Biochemist: The target is the plasmid stabilization system protein ParE from Aminicella lysinilytica: MGKCSISFASPAKDDIMQIRTYISNVLKNKKAARDTIDIIERAVMSLSEMPERGRKVLDEDIDAQGIRFIIAGNFVIFFRIDAESIIIIRILHNKRNWRELLQGDSKQVKE

The starting nanobody, numbered sequentially along its chain, is: QVQLVESGGGSVQAGGSLRLSCAASGQTSSIKVLGWFRQAPGKEREGVAALNKRLSDTYYADSVKGRFTVSLDNAKNTVYLQMNSLKPEDTALYYCAAGRRFLLGTLDPDDMDYWGQGTQVTVSA

This is the structural model for those sequences.
Amino acid sequence: MGKCSISFASPAKDDIMQIRTYISNVLKNKKAARDTIDIIERAVMSLSEMPERGRKVLDEDIDAQGIRFIIAGNFVIFFRIDAESIIIIRILHNKRNWRELLQGDSKQVKE
Amino acid sequence: QVQLVESGGGSVQAGGSLRLSCAASGQTSSIKVLGWFRQAPGKEREGVAALNKRLSDTYYADSVKGRFTVSLDNAKNTVYLQMNSLKPEDTALYYCAAGRRFLLGTLDPDDMDYWGQGTQVTVSA
Repeated sequence: MGKCSISFASPAKDDIMQIRTYISNVLKNKKAARDTIDIIERAVMSLSEMPERGRKVLDEDIDAQGIRFIIAGNFVIFFRIDAESIIIIRILHNKRNWRELLQGDSKQVKE
Repeated sequence: QVQLVESGGGSVQAGGSLRLSCAASGQTSSIKVLGWFRQAPGKEREGVAALNKRLSDTYYADSVKGRFTVSLDNAKNTVYLQMNSLKPEDTALYYCAAGRRFLLGTLDPDDMDYWGQGTQVTVSA
């Protein structure tokens, strides 16, 4: 059983940078930023060996897009499986309104 | 526990080319990212180009896209920076850097764990 390749959608890359920048530069805690990235990296890498471990989102519109999630500390990693590729879609704090954020692009809401 | 040694710097006229090399030695299996940074006098160190070994992605600063190419020879643990169409604005001390985390911004110097001593690149008008 070969490992799945992992790629990041542009919004997920932005999410990572925002998380890292906020903790490191706004909260002035570079160690916490690094520790948070370590937790996220371990969770992402766990998907390369067993991507079906991700849970389905209990939301009809989001589930129809094939989006799954796993938990990494205080963050939720949303991803999709496409053949032998795993595409990381978003990485969001567990207290954010992630349902709205996951649907925003498809609905063209400007607010 | 990781040593990085740059070579290939020098002086060229604008429009010219240079190829920088950076040989990595020591505990190189821990390296996930290899990249090039530069610092001009009076300016902050900035990311130029980086290669993410785990994700097989490359990243470039907007100012060098289309002119610079980063590449890796895994067998020699050597990362290269091919610099074409050089401009006076490219004049800087160029550093090789390596990081142990693949999700950090690969063009941010704060995300790198190991640094070389630098090699000077000077581009005359």

Structural biologist: All structures and outcomes here are computed rather than measured, with each effect coming from a comparison of predicted interfaces.

Biochemist: The first step is G105D, in the nanobody's CDR3. What happens?

Structural biologist: It is predicted to stabilize the complex and becomes the baseline. Gly105 has no lasting contact, whereas Asp105 rests against target Arg20, whose positive charge plausibly suits it. Nearby, binder Asp108 gains a salt bridge to target Lys30, and Asp111 gains one to target Arg34. Binder Leu104 also reaches Arg34, though Leu103 loses target Ile40.

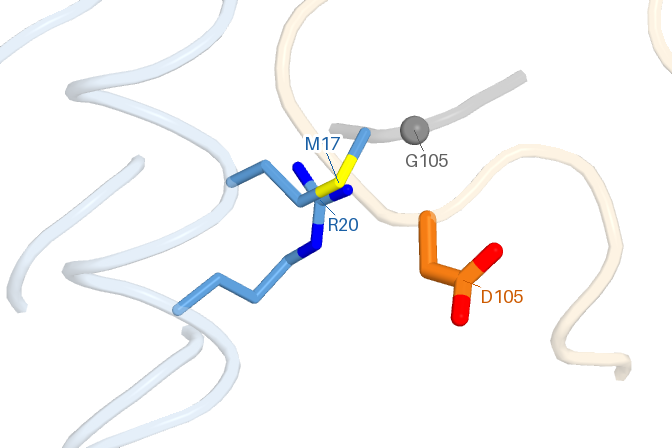
G105D beside target Met17 and Arg20, with the old side chain gray, the new one orange and target residues blue. Only one of the repeated predictions is pictured each time, with dashes for its possible hydrogen bonds; only those that persist from model to model count as bonds in the text.

Biochemist: What about D108G, further along that loop?

Structural biologist: It scores below the baseline, so Asp108 stays. Glycine cannot make the salt bridge to target Lys30, and binder Asp105 also slips off target Arg20. The charge pair may help hold this stretch of loop against the target's basic side chains.

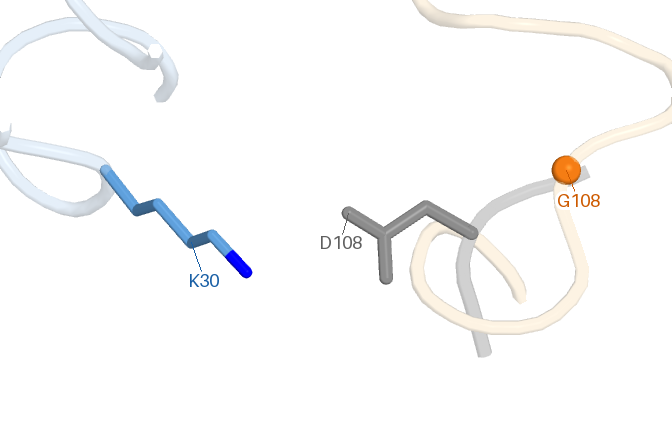
D108G with target Lys30.

Biochemist: How does R54V+R101D fare?

Structural biologist: The pair outperforms the baseline in silico and is carried forward. In CDR2, Arg54's hydrogen bond to the backbone of target Ile6 gives way to hydrophobic contact between Val54 and target Phe8. In CDR3, Arg101 bridges to target Asp38, while Asp101 pairs with target Arg34 and lies against Ile37, despite the like charges of Asp38 and Glu41 nearby.

Binder Leu55 gains target Lys13 and Ile16, and Phe102 gains target Val44, although positions 103 to 105 shed some packing. Neither mutation can be credited separately.

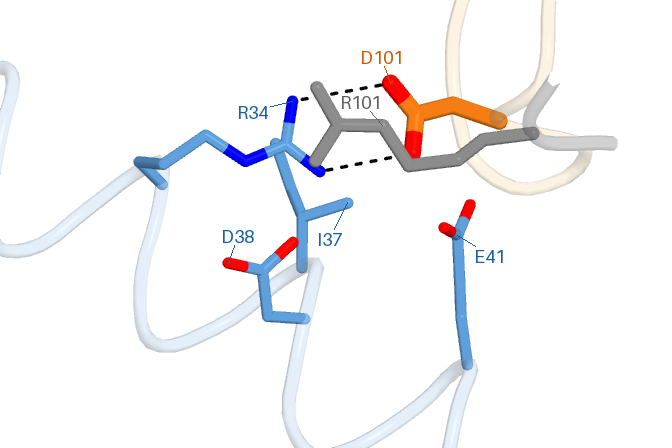
R101D among target Arg34, Ile37, Asp38 and Glu41.

Biochemist: And V54F+L55E, both in CDR2?

Structural biologist: That is a far poorer predicted binder, with no reliable placement on the target. In the baseline, Val54 and Leu55 both touch target Phe8, and Leu55 also meets Ile16 and makes a backbone hydrogen bond with Lys13. Phenylalanine could crowd this hydrophobic patch, and glutamate would bring a charge to it. Either could be responsible.

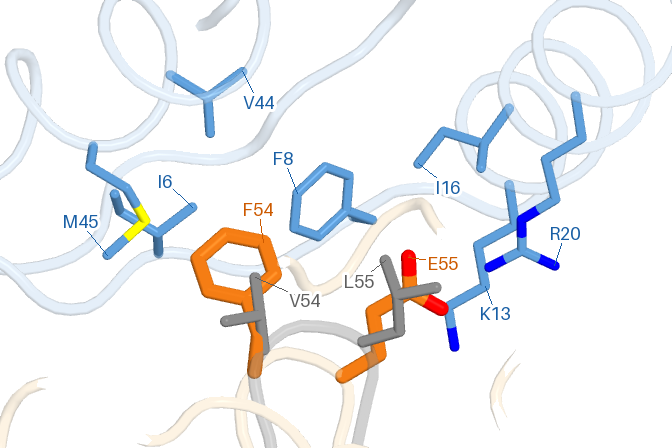
L55E and V54F laid onto the earlier design's pose, with target Ile6, Phe8, Lys13, Ile16, Arg20, Val44 and Met45.

Biochemist: What does L104R do in CDR3?

Structural biologist: It is predicted to destabilize the complex severely, and the pose becomes uncertain. Leu104 lies against target Ile37 and makes a backbone hydrogen bond with Arg20. Arginine puts a positive charge near target Arg20 and Arg34, which the loop, as it stands in this baseline, may be unable to accommodate.

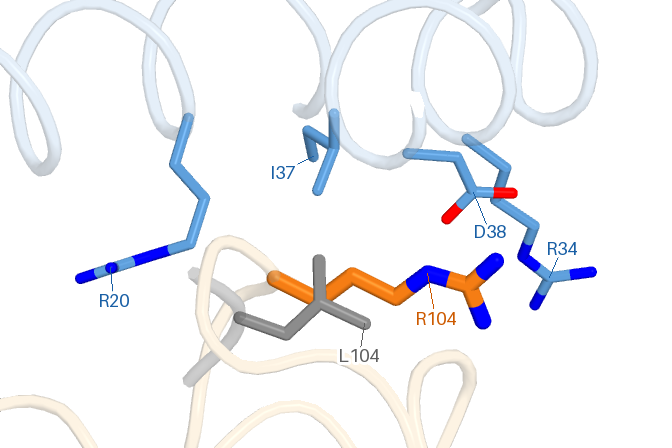
L104R with target Arg20, Arg34, Ile37 and Asp38.

Biochemist: Next is N52G+D105G, one mutation in CDR2 and one in CDR3.

Structural biologist: It scores far below the baseline, without a trustworthy pose. Asn52 and Asp105 only graze target Arg20, so direct contacts hardly explain so large a drop. Glycines might loosen the loops, but that is conjecture.

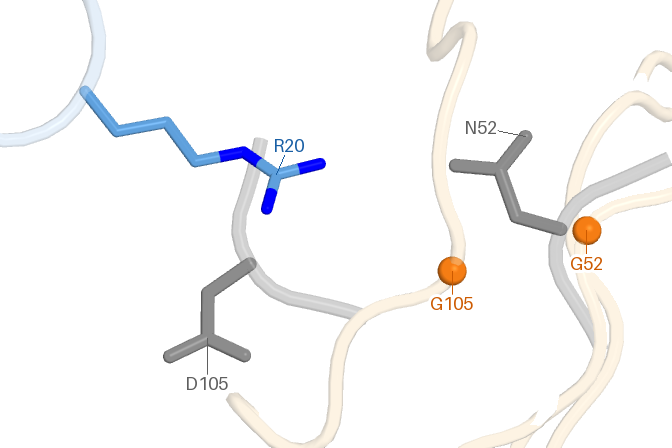
D105G and N52G laid onto the earlier design's pose, near target Arg20.

Biochemist: What comes of D101S+F102Q+L103I+D105T?

Structural biologist: It underperforms badly in silico, and no convincing complex emerges. Phe102 normally covers target Phe8, Glu41, Val44 and Met45, while Leu103 nestles among target Ile16, Ile19, Ile37, Ile40 and Glu41. Both make backbone hydrogen bonds with target Arg20 and Glu41. This step makes one hydrophobic anchor polar, reshapes the other, and removes the charges of Asp101 and Asp105, so the cause cannot be singled out.

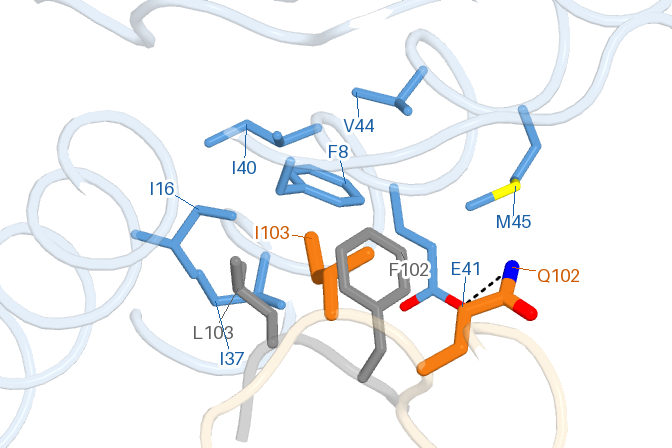
L103I and F102Q with target Phe8, Ile16, Ile37, Ile40, Glu41, Val44 and Met45.

Biochemist: And L55K+F102L?

Structural biologist: The design scores well below the baseline and has no dependable pose. Lys55 would put a positive charge by target Lys13, where leucine enjoys the nonpolar surface of Phe8 and Ile16. Leu102 stays hydrophobic but lacks the broad ring that spans target Phe8, Val44 and Met45. Both are plausible costs.

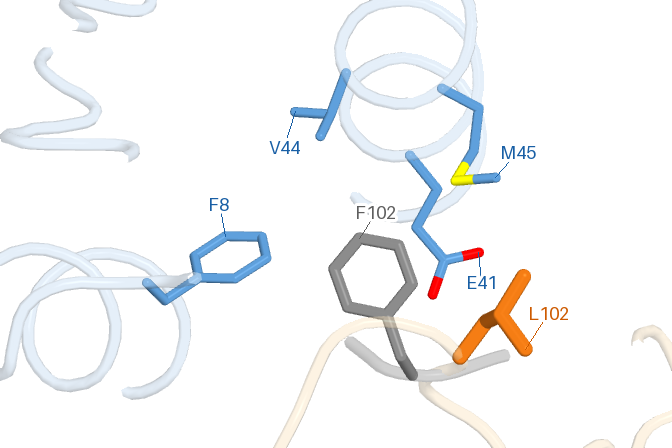
F102L with target Phe8, Glu41, Val44 and Met45.

Biochemist: How about N52V+L103M?

Structural biologist: It is a much poorer predicted binder, again without a settled position. Asn52 merely brushes target Arg20, while Leu103 fills the space between target Ile16 and Ile37. Methionine is longer and more flexible and may fit there less snugly, though an effect of Val52 on CDR2 cannot be excluded.

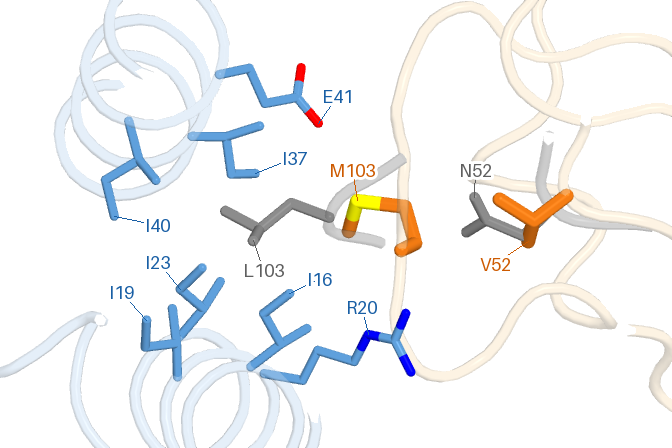
L103M and N52V laid onto the earlier design's pose, with target Ile16, Ile19, Arg20, Ile23, Ile37, Ile40 and Glu41.

Biochemist: Then comes V54I+D101R+L104G+T106P.

Structural biologist: It scores about level with the baseline, which stays in place. Arg101 trades the salt bridge with target Arg34 for one with Asp38. Gly104 keeps the backbone hydrogen bond with target Arg20 but gives up Ile37. Ile54 loses target Phe8, and position 106 makes no steady contact as either residue.

Elsewhere, binder Leu103 gains Phe8 and Asp110 pairs with target Lys30, while Leu55 and Phe102 lose some contacts. The gains and losses seem to cancel.

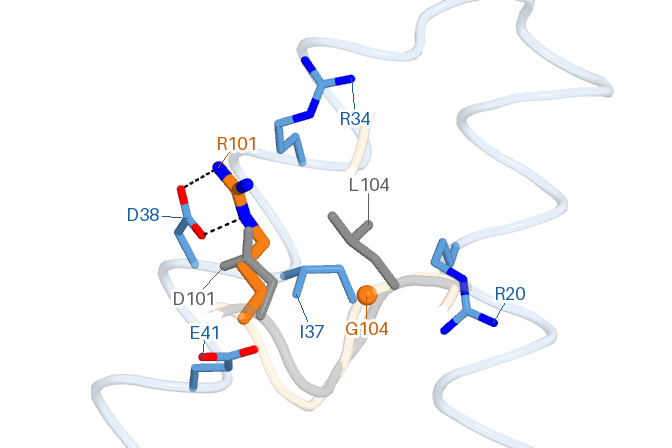
D101R and L104G with target Arg20, Arg34, Ile37, Asp38 and Glu41.

Biochemist: What about T28I+D101R+L104G+D105G?

Structural biologist: That combination underperforms the baseline in silico. Arg101 again bridges to target Asp38 while sitting near the like charge of Arg34. Gly104 now only skims the target, without the hydrogen bond to Arg20, and Gly105 just brushes that residue. Position 28, in CDR1, stays clear of the interface. Adjacent glycines may leave CDR3 too flexible, though this step does not isolate them.

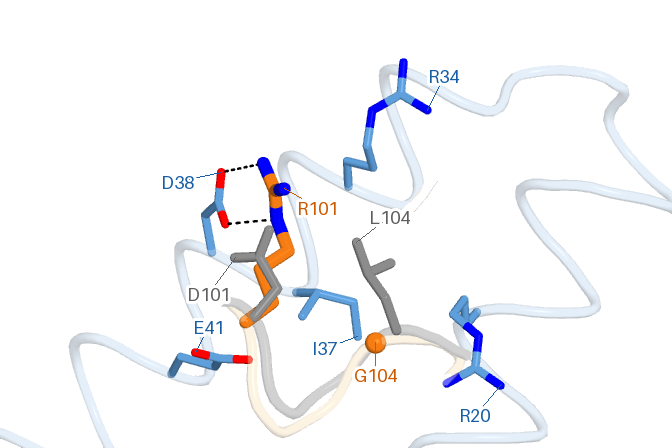
D101R and L104G beside target Arg20, Arg34, Ile37, Asp38 and Glu41.

Biochemist: And L55F+D57E+F102L+L104A?

Structural biologist: Together they are predicted to destabilize the complex greatly, leaving its arrangement unclear. Phe55 adds bulk by target Phe8 and Ile16, and Glu57 lengthens the side chain that forms a salt bridge with target Lys13. Leu102 removes the aromatic ring, and Ala104 offers less to target Ile37. Both designs containing F102L fall steeply, but each has other mutations too.

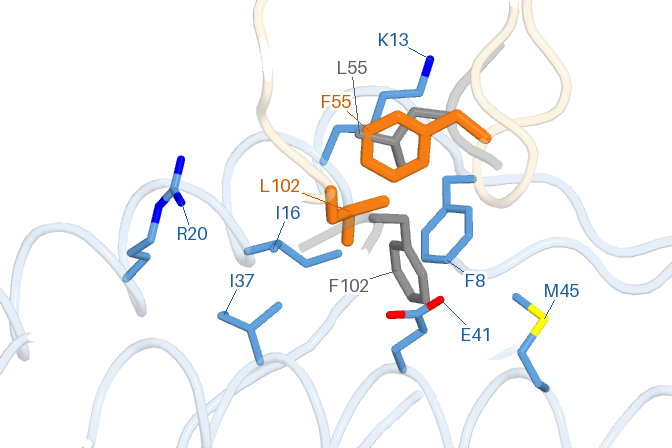
L55F and F102L with target Phe8, Lys13, Ile16, Arg20, Ile37, Glu41 and Met45.

Biochemist: How does D101G+F102I compare?

Structural biologist: It scores far below the baseline, and its placement is unreliable. Gly101 cannot pair with target Arg34, and isoleucine is a smaller, branched substitute for the ring on target Phe8 and Met45. The pattern suggests that position 102 needs more than hydrophobicity, although losing Asp101 could also account for this result.

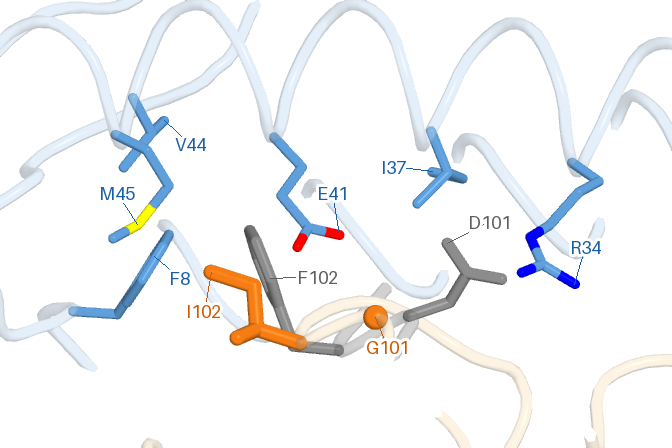
F102I and D101G with target Phe8, Arg34, Ile37, Glu41, Val44 and Met45.

Biochemist: What does V54F do on its own?

Structural biologist: It makes a far poorer predicted binder with no credible pose, so it could explain the V54F+L55E result without any help from glutamate. Val54 sits against target Phe8. Since valine, isoleucine and flexible arginine all appear here in well-defined complexes, the likely trouble is the width and rigidity of the ring.

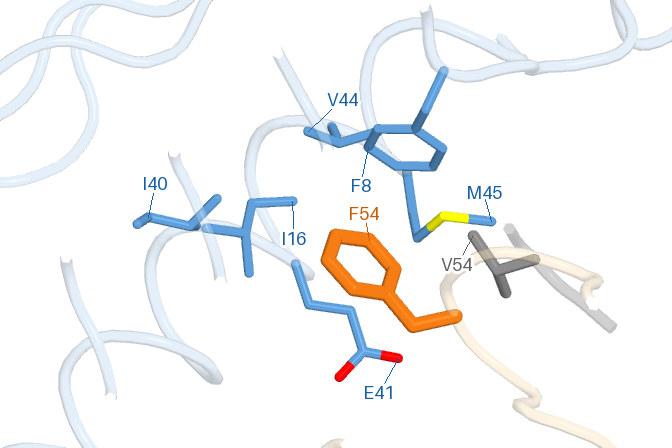
V54F with target Phe8, Ile16, Ile40, Glu41, Val44 and Met45.

Biochemist: And L103V alone?

Structural biologist: It underperforms by a wide margin in silico, with the docking left in doubt. Valine is shorter and branches next to the backbone, so it probably cannot reach among the target's isoleucines as Leu103 does. With the isoleucine and methionine variants also falling, albeit alongside other mutations, the site seems to select for leucine's shape.

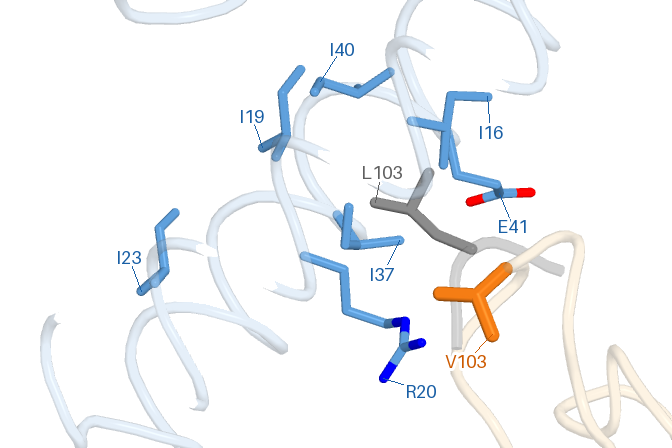
L103V with target Ile16, Ile19, Arg20, Ile23, Ile37, Ile40 and Glu41.

Biochemist: What about D101N?

Structural biologist: It is predicted to destabilize the complex sharply, and no firm pose remains. Asparagine keeps roughly the same shape but drops the charge, which suggests that the salt bridge to target Arg34 outweighs repulsion from Asp38 and Glu41. Arginine also works here, pairing with Asp38, so this position appears to need a charge of either sign.

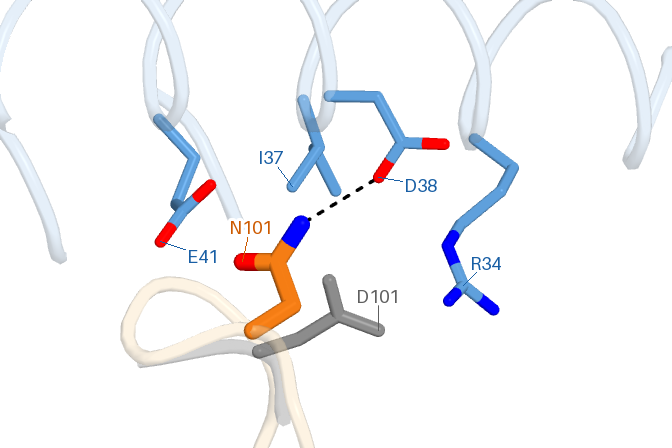
D101N with target Arg34, Ile37, Asp38 and Glu41.

Biochemist: How does D101R+L104R+T106P+M112Y turn out?

Structural biologist: It scores above the baseline and replaces it. Arg101 leaves target Arg34 to form a salt bridge with Asp38. Arg104 gives up leucine's contacts with target Ile37 and Arg20 and also bridges to Asp38, despite lying against Arg34. Pro106 only grazes target Arg20, and position 112 has no steady contact before or after.

Binder Leu103 regains target Phe8, Asp105 settles on Arg20, and Asp108 pairs with Lys30, while Val54 and Leu55 lose contacts. L104R alone causes a steep drop, so its effect depends on the accompanying mutations. Proline may stiffen the loop in a shape that lets Arg104 reach Asp38, but no variant isolates that.

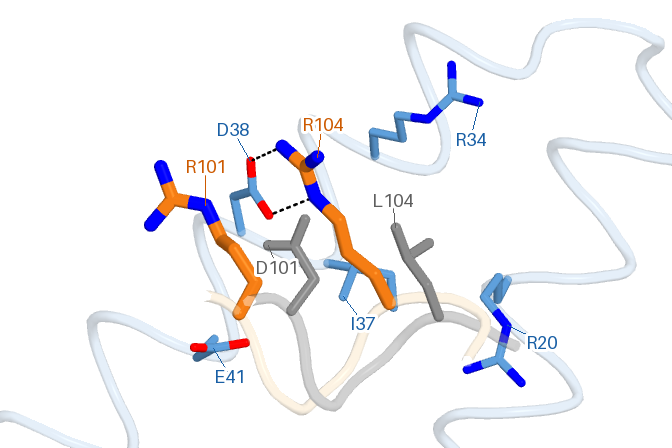
D101R and L104R with target Arg20, Arg34, Ile37, Asp38 and Glu41.

Biochemist: And K32G+S56R, in CDR1 and CDR2?

Structural biologist: It is about as good a predicted binder as the baseline and is not carried forward. Gly32 loses lysine's faint contact with target Glu41, while Arg56 gains an equally faint one with target Ser7. Both positions seem peripheral.

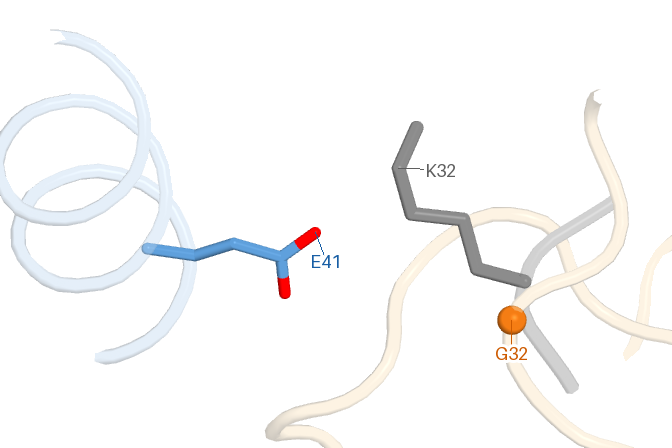
K32G with target Glu41.

Biochemist: Which design is best overall?

Structural biologist: The one carrying R54V+L104R+G105D+T106P+M112Y, with position 101 back at its original arginine. It scores far above the starting nanobody, and its predicted interface is well defined.

Its sequence is: QVQLVESGGGSVQAGGSLRLSCAASGQTSSIKVLGWFRQAPGKEREGVAALNKVLSDTYYADSVKGRFTVSLDNAKNTVYLQMNSLKPEDTALYYCAAGRRFLRDPLDPDDYDYWGQGTQVTVSA

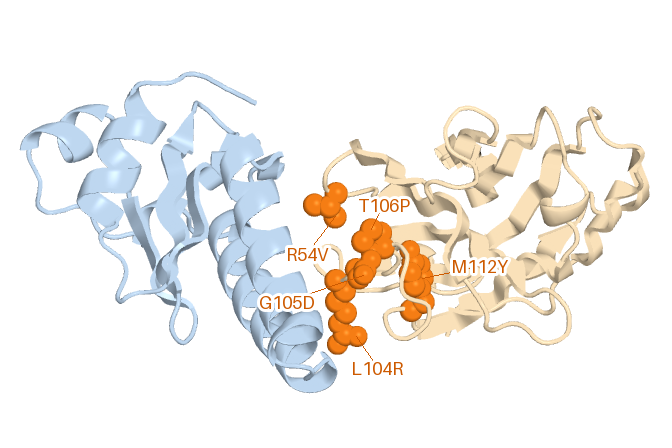
The whole final complex, with the target pale blue, the binder pale orange and side chains that differ from the start as orange spheres.

Biochemist: So what does this target want from a binder?

Structural biologist: The predictions favor a closely fitted hydrophobic center in CDR3. Binder Phe102 lays an aromatic ring on target Phe8 and Met45, Leu103 fits against Phe8 and Ile16, and their backbones hydrogen-bond with target Glu41. CDR2 supports them with Leu55 on Phe8 and Asp57 paired with target Lys13.

Around that center, they favor matched charges: binder Arg101 and Arg104 toward target Asp38, Asp105 by target Arg20, and Asp108, Asp110 and Asp111 toward the basic patch of target Lys30 and Arg34. Arg104 is favored only in the company of Arg101, Pro106 and Tyr112.

They argue against an aromatic ring at binder position 54, a neutral residue at 101, a shorter side chain at 103 and removing the acid at 108. Replacing Leu55 or Phe102, or placing glycines at both 104 and 105, also looks unfavorable, though that evidence comes only from combined mutations.